Designing a minibinder for an Actinoplanes anti-sigma factor antagonist

The target is an anti-sigma factor antagonist from Actinoplanes.

Target sequence: MIGVRNDVAVVTPSHDLDAAASELLREALADAVRDHRHVIVDMHAAPTIDSAGLSLLVRAYNDAKARGGTLSLAAPSRYVVTVLHTMKLHQIFAVYPDVDAALLVRQLETETSASAGPIQ

Starting binder: SNSSSSEEALRILRAMLEGLDELEEVFEEMLESGNSGLSPEEIRALIANVRIFKAEIRAMIRRLQ

Here is the predicted structure of the unmutated complex.
């Protein structure tokens, strides 16, 4: 499922990131990265991930970076964090405790980048 | 029953290999493009790590066959 908040796409898997769910995730991630520069994957309802899920996240990350955008993770489970560290992927993904935290950081980065004429 | 359980495990392990193959491909694309935000050394370490995991999975498959 894709939601949009402040021109940032929020992709929220509703089930574990396993082989059965990977096709829906592939389409959602491709759509989010195509249509939005900044993407957050909210993992609060997906406590596990397999190698197919990992490959999809890394591909979406790479596609976002190629467009000058970002892809980050919100609310990964302890298991998912362990998998990322084991695979040495923790360097690739910015990780936040929840979507609101990720959105705040994204907002602040946009404001500091456009400091020549910001909210002041 | 045992045969059926081994067939399920093999199916899972082969699916893991397919996902790891895809992951390695993405890393190789990142290395070629240079736009990933990672150094070539970092990407090569990721590729090497994936290859180690693939070897472990292949060994598990061999034991179950």
């Amino acid at each position: 499922m894709i939601g949009v908040r402040n021109d940032v796409a929020v992709v929220t898997p509703s089930h574990d990131l396993d082989a059965a769910a990977s096709e829906l995730l592939r389409e959602a991630l491709a759509d989010a990265v195509r249509d939005h520069r900044h993407v957050i994957v909210d993992m609060h309802a997906a406590p596990t991930i397999d190698s197919a899920g990992l490959s999809l996240l890394v591909r979406a990350y790479n596609d976002a970076k190629a467009r000058g955008g970002t892809l980050s993770l919100a609310a990964p489970s302890r298991y998912v964090v362990t998998v990322l560290h084991t695979m040495k992927l923790h360097q690739i993904f910015a990780v936040y405790p929840d979507v609101d935290a990720a959105l705040l950081v994204r907002q602040l980065e946009t404001e500091t980048s456009a400091s020549a004429g910001p909210i002041q | 029953s045992n045969s059926s359980s081994s067939e399920e495990a093999l199916r899972i392990l082969r699916a893991m290999l397919e996902g790891l193959d895809e992951l390695e491909e993405v890393f190789e694309e990142m290395l070629e493009s240079g736009n990933s935000g990672l150094s070539p050394e970092e990407i090569r370490a990721l590729i090497a790590n994936v290859r180690i995991f693939k070897a472990e999975i292949r060994a598990m498959i061999r034991r179950l066959q």

All structures and changes in binding described here are computer predictions, not laboratory measurements.

1. Q: What does V26Q+L46G+F53R do to the starting binder? A: It ranks lower, so the start remains the working design. Originally, Val26 in helix 1 rests against the target's Val58 and Arg59, while Leu46 and Phe53 in helix 2 meet the target's Lys88 and Met87. The variant cannot be placed reliably, perhaps because both helices lose nonpolar surface.

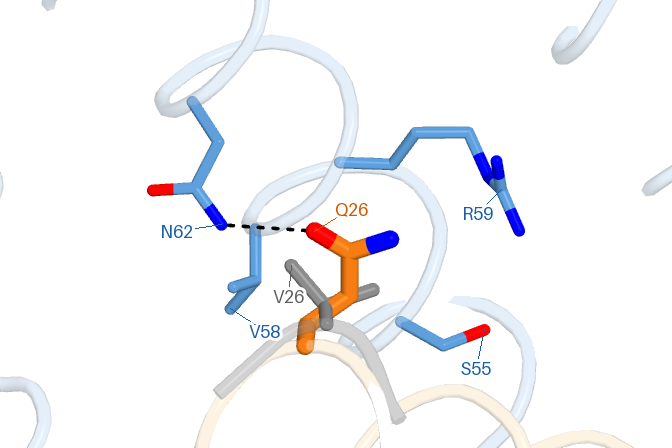
V26Q, with the old side chain gray, the new one orange, and target Ser55, Val58, Arg59 and Asn62 blue. Each close-up shows one of several predicted models, with close polar atoms joined by dashes; the text goes by what most predictions agree on, which may be fewer bonds.

2. Q: How does V26I+L38V fare? A: It ranks higher and becomes the working design. Ile26 keeps valine's contacts with target Val58 and Arg59 and, being a carbon larger, also reaches Ser55. In the binder's loop, residue 38 shifts from target Ile92 to Tyr61. Binder Leu23 and Leu46 also pick up target Leu54 and Ile92, respectively, suggesting a snugger fit.

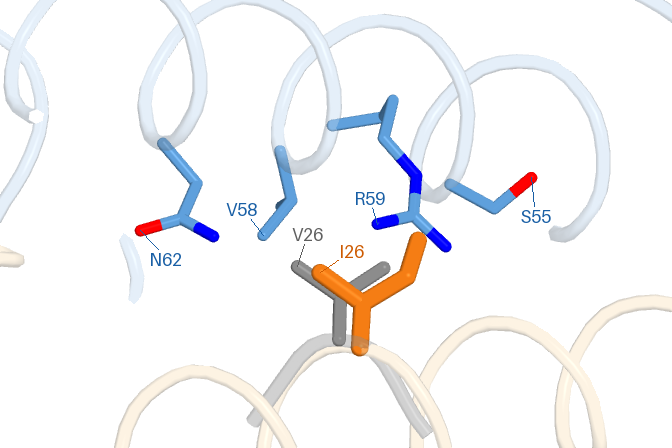
V26I beside target Ser55, Val58, Arg59 and Asn62.

3. Q: What follows from L20S+N49E? A: It is expected to hurt greatly and is dropped. Leu20 in helix 1 lies against target Ser51, while Asn49 in helix 2 hydrogen-bonds to the backbone of target Thr86 and touches Lys88. No dependable complex emerges afterward. Serine offers less packing surface and glutamate lacks asparagine's hydrogen-bond donor, so either could be responsible.

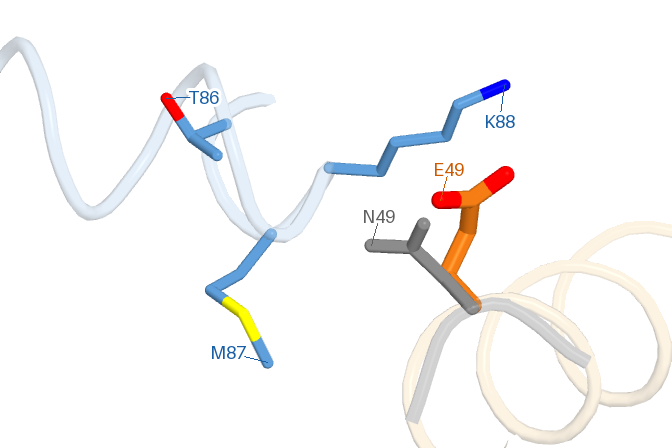
N49E near target Thr86, Met87 and Lys88.

4. Q: Where does A9R+V38L rank? A: Lower, so Val38 stays. Position 9 in helix 1 has no lasting target contact as either residue, while Leu38 leaves target Tyr61 and returns to Ile92. This hints that the loop is better off against Tyr61, although an indirect effect of Arg9 remains possible.

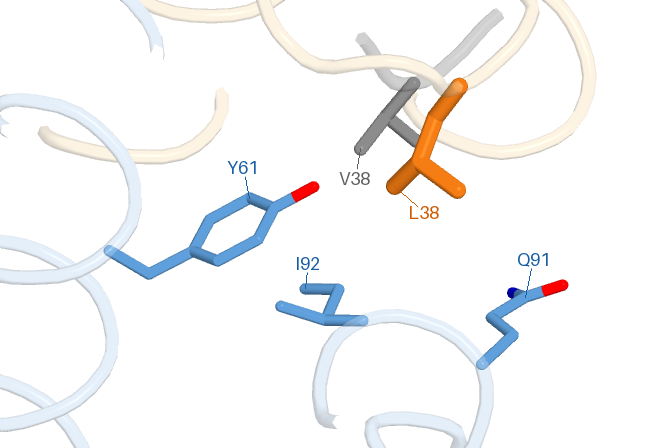
V38L with target Tyr61, Gln91 and Ile92.

5. Q: What happens with M30S+V38I? A: It underperforms badly in silico and is set aside. Met30 in helix 1 normally leans on target Asn62, and Val38 on target Tyr61, but the variant's placement is uncertain. Serine may be too short to stand in for methionine, though the loop replacement could also contribute.

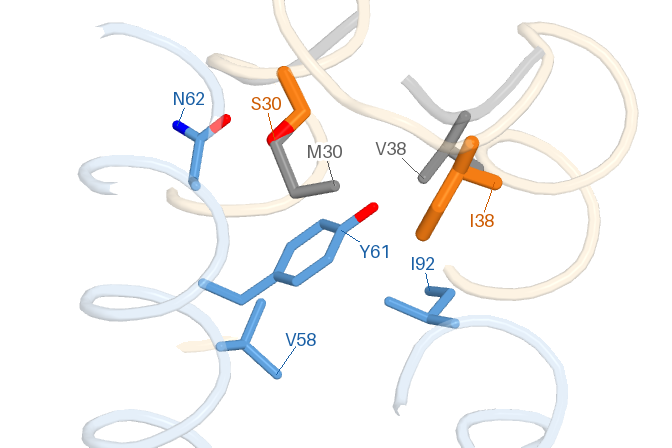
M30S+V38I laid onto the earlier design's pose, with target Val58, Tyr61, Asn62 and Ile92.

6. Q: How does L23I+F53D compare? A: It ranks far lower and is not kept. In the working design, Leu23 nestles against target Leu54, Ser55 and Val58, and Phe53 covers target Thr86 and Met87. The variant has no trustworthy binding geometry. Aspartate puts a charge where a ring met methionine, and isoleucine branches closer to the backbone; either might spoil the packing.

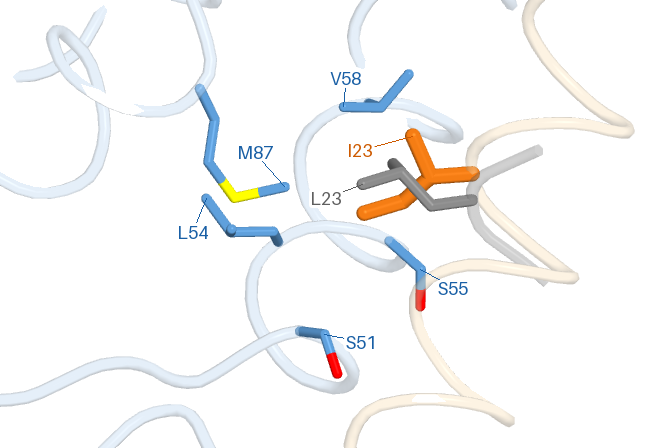
L23I among target Ser51, Leu54, Ser55, Val58 and Met87.

7. Q: What is the effect of E22P+A45S+F53M? A: It is expected to hurt, and the working design stands. Beforehand, Glu22 in helix 1 hydrogen-bonds to target Ser55, Ala45 in helix 2 has no steady partner, and Phe53 meets target Thr86 and Met87. The new contacts cannot be read reliably. Proline tends to disrupt helices, making it a plausible but unproven cause.

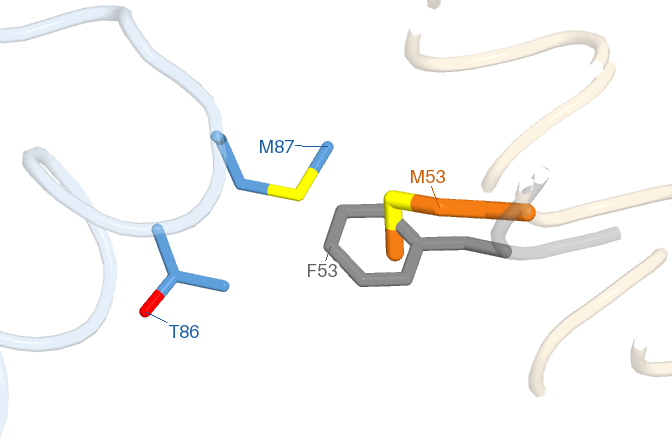
F53M beside target Thr86 and Met87.

8. Q: What about G19H+I26Y, both in helix 1? A: This design ranks far lower and is discarded. Gly19 only grazes target Ser51, Ala52 and Ser55, while Ile26 fits against target Ser55, Val58 and Arg59. With rings at both positions, the model finds no convincing arrangement, possibly because they crowd the closely facing target helix.

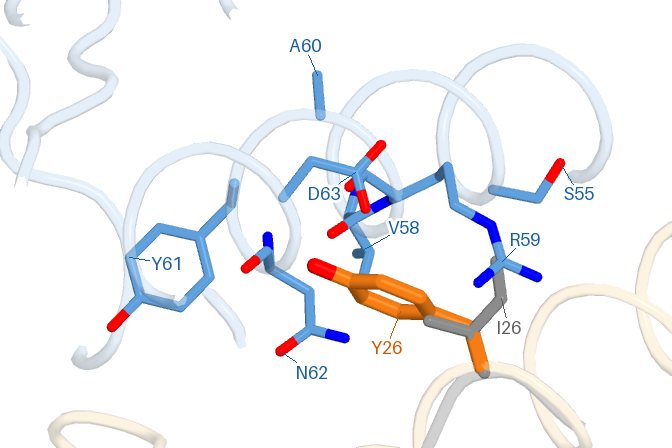
I26Y laid onto the earlier design's pose, near target Ser55, Val58, Arg59 and Asn62.

9. Q: How does V38D+E42T perform? A: It strongly outperforms the working design in silico and takes its place. Val38 simply touched target Tyr61, whereas Asp38 hydrogen-bonds to it and contacts both Tyr61 and Ile92. Residue 42 in helix 2 stays peripheral, now brushing target Ile92 as well as Gln91. Binder Met30, Asn35 and Ser36 gain contacts with target Tyr61, Ala66 and Lys65, respectively, while Ser36 gives up its backbone hydrogen bond to Tyr61. A carboxylate suits a tyrosine hydroxyl, which may explain the gain, but Asp38 is not tested alone.

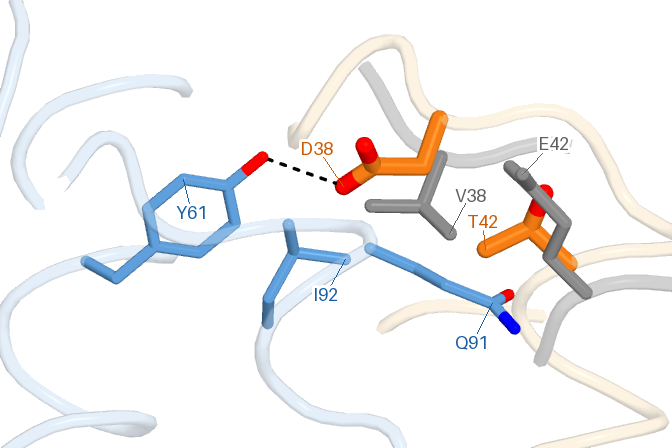
V38D+E42T with target Tyr61, Gln91 and Ile92.

10. Q: What does I26S+M30S bring? A: It is expected to hurt severely, so neither replacement is retained. Ile26 and Met30 lie a helical turn apart and together cover target Ser55, Val58, Arg59, Tyr61 and Asn62. The variant has no well-defined position on the target, probably because two small polar side chains cannot fill that stretch.

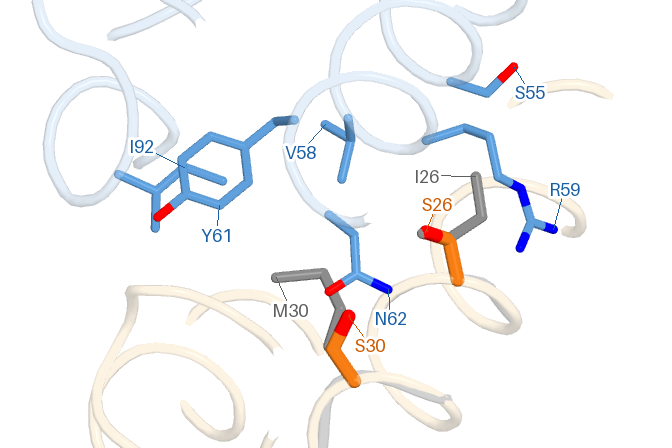
I26S+M30S laid onto the earlier design's pose, with target Ser55, Val58, Arg59, Tyr61 and Asn62.

11. Q: Where does M16D+E22D+N35L land? A: It ranks far higher and becomes the working design. In helix 1, Asp16 keeps methionine's backbone hydrogen bond to target Ser51 and adds one through its side chain. Glu22, by now just resting on target Ser55, gives way to an aspartate that hardly reaches it. In the loop, Leu35 meets target Ala66 as asparagine did. The extra hydrogen bond and a nonpolar partner for alanine could both contribute.

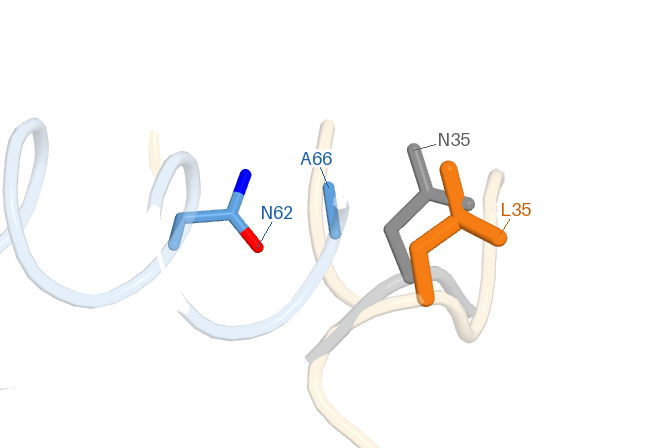
N35L beside target Asn62 and Ala66.

12. Q: What comes of D16Q+L20F? A: It ranks about level, so Asp16 and Leu20 remain. Gln16 keeps hydrogen bonding to target Ser51 and extends it to Asp50, while Phe20 reaches target Met87 in addition to Ser51. The added contacts bring no clear predicted benefit, and they do not reveal why.

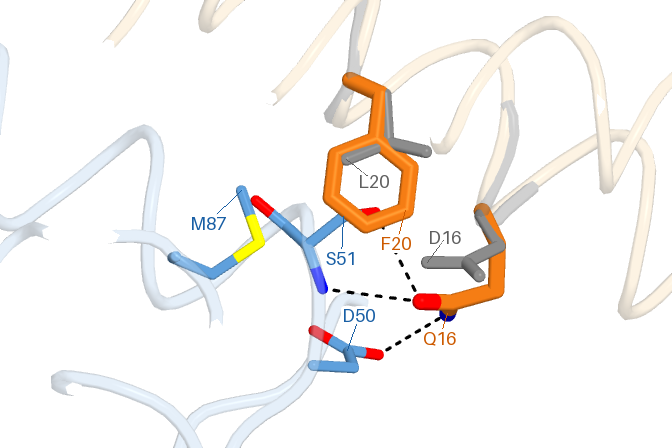
D16Q+L20F with target Asp50, Ser51 and Met87.

13. Q: How does G19D+D38Y fare? A: It underperforms heavily in silico and is dropped. Gly19 sits just within reach of target Ser51, Ala52 and Ser55, and Asp38 hydrogen-bonds to target Tyr61. The variant yields no reliable complex. Position 19 may lack room for a larger residue, consistent with design 8, or tyrosine may be too bulky for aspartate's role.

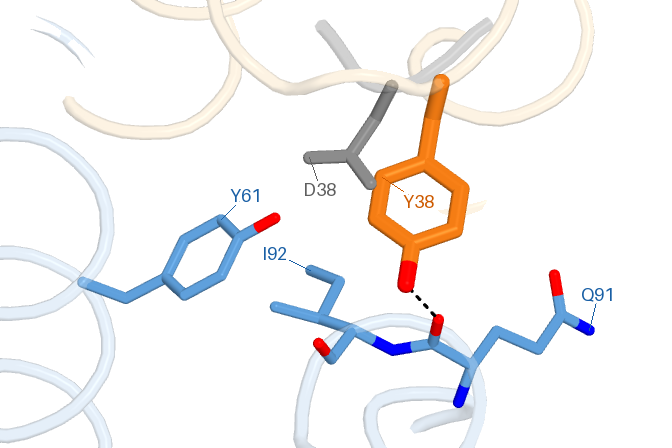
D38Y near target Tyr61, Gln91 and Ile92.

14. Q: What does D38M+A45L+F53W do? A: It ranks far lower and is not adopted. Met38 holds on to target Ile92 but loses Tyr61, which again bonds to the binder's Ser36 backbone. Leu45 loses alanine's faint touch on target Lys88, while Trp53 keeps phenylalanine's partners. Binder Met30, Leu35 and Asn49 also part from target Tyr61, Ala66 and Lys88, respectively, so a rearranged loop may be part of the cost.

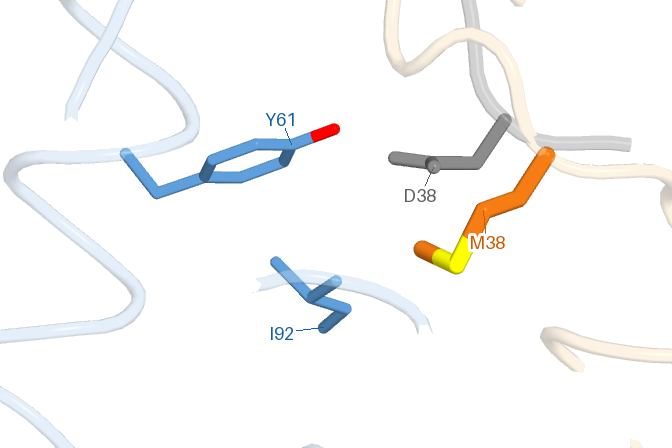
D38M beside target Tyr61 and Ile92.

15. Q: How does L23V+L46F compare? A: It is expected to hurt substantially, leaving the working design unchanged. There, Leu23 contacts target Leu54, Ser55 and Val58, and Leu46 lies against target Lys88 and Leu89. The variant cannot be positioned with confidence. Both replacements are hydrophobic, so shape seems to matter: valine may fall short, or phenylalanine may overfill its space.

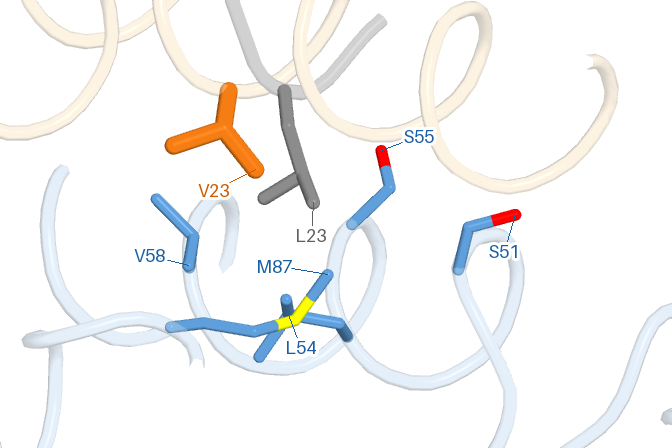
L23V among target Ser51, Leu54, Ser55, Val58 and Met87.

16. Q: What happens with I26M+F27Y? A: It ranks far lower and is set aside. Ile26 and Phe27 in helix 1 share target Val58, and Phe27 also reaches target Leu89. No clear binding arrangement survives. Flexible methionine may fit less neatly than isoleucine, or tyrosine may push a hydroxyl into nonpolar surroundings.

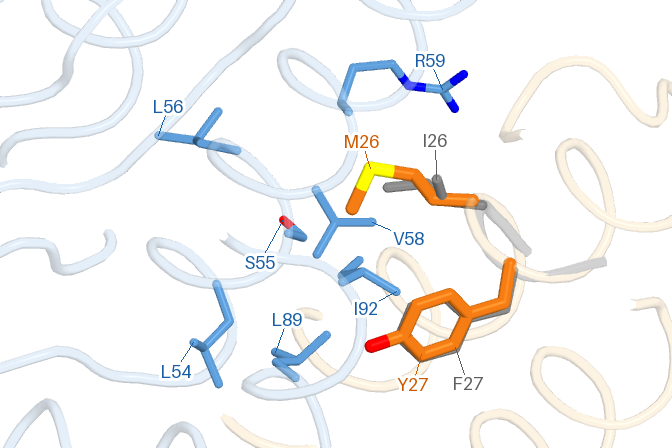
I26M+F27Y laid onto the earlier design's pose, with target Ser55, Val58, Arg59 and Leu89.

17. Q: What is the effect of D38L+F53H? A: It underperforms in silico and is not kept. Leu38 touches target Ile92 but loses aspartate's hydrogen bond to Tyr61, and His53 retains target Met87 but not Thr86. The binder's Ser36 backbone returns to target Tyr61, while Leu35 and Leu46 lose target Ala66 and Leu89. Either the altered loop or the smaller, more polar ring could account for this.

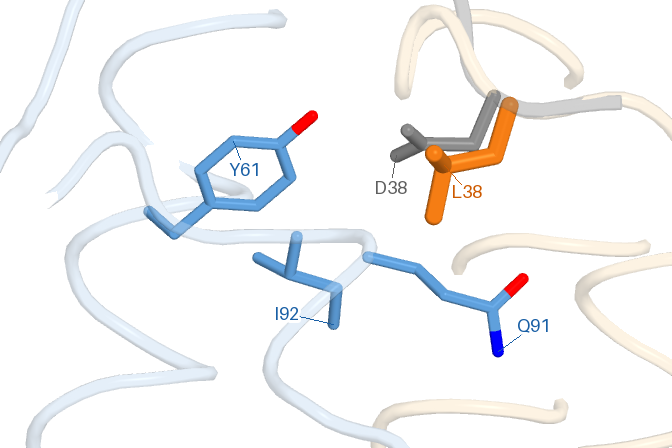
D38L with target Tyr61, Gln91 and Ile92.

The best overall is design 11, which carries M16D+E22D+V26I+N35L+L38D+E42T relative to the start. It ranks far higher than the starting binder, and its interface is confidently predicted.

Final binder: SNSSSSEEALRILRADLEGLDDLEEIFEEMLESGLSGDSPETIRALIANVRIFKAEIRAMIRRLQ

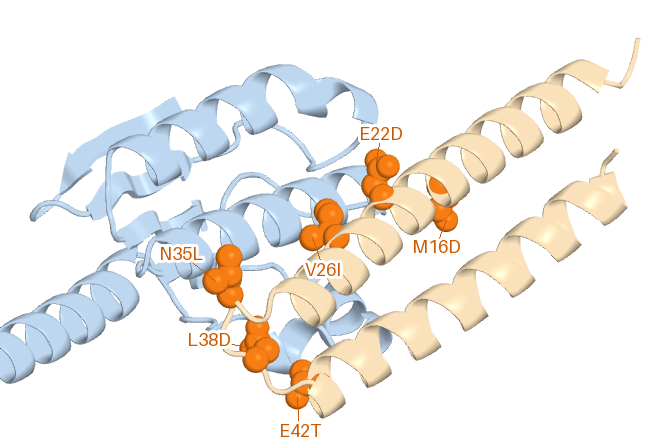
The whole final complex, with the target pale blue, the binder pale orange, and side chains that differ from the start as orange spheres.

What does this target want? Since every design combines replacements, preferences at single positions are inferences. Along binder helix 1, the predictions favor a nonpolar face of Leu20, Leu23, Ile26, Phe27 and Met30 against the target helix running from Ser51 to Asn62. Polar contacts flank it: Asp16 hydrogen-bonds to target Ser51, and Glu29, never varied, forms a salt bridge with target Arg59.

In the loop, they favor a short hydrogen-bond acceptor, Asp38, for target Tyr61, and nonpolar Leu35 beside target Ala66. In helix 2, they favor keeping aliphatic Leu46, the amide of Asn49 and aromatic Phe53 against target Thr86 through Leu89. They disfavor designs that enlarge Gly19, put proline or glycine into the contacting helices, trade Asp38 for a bulkier hydrophobic residue, or shrink, reshape or add charge to the central nonpolar side chains.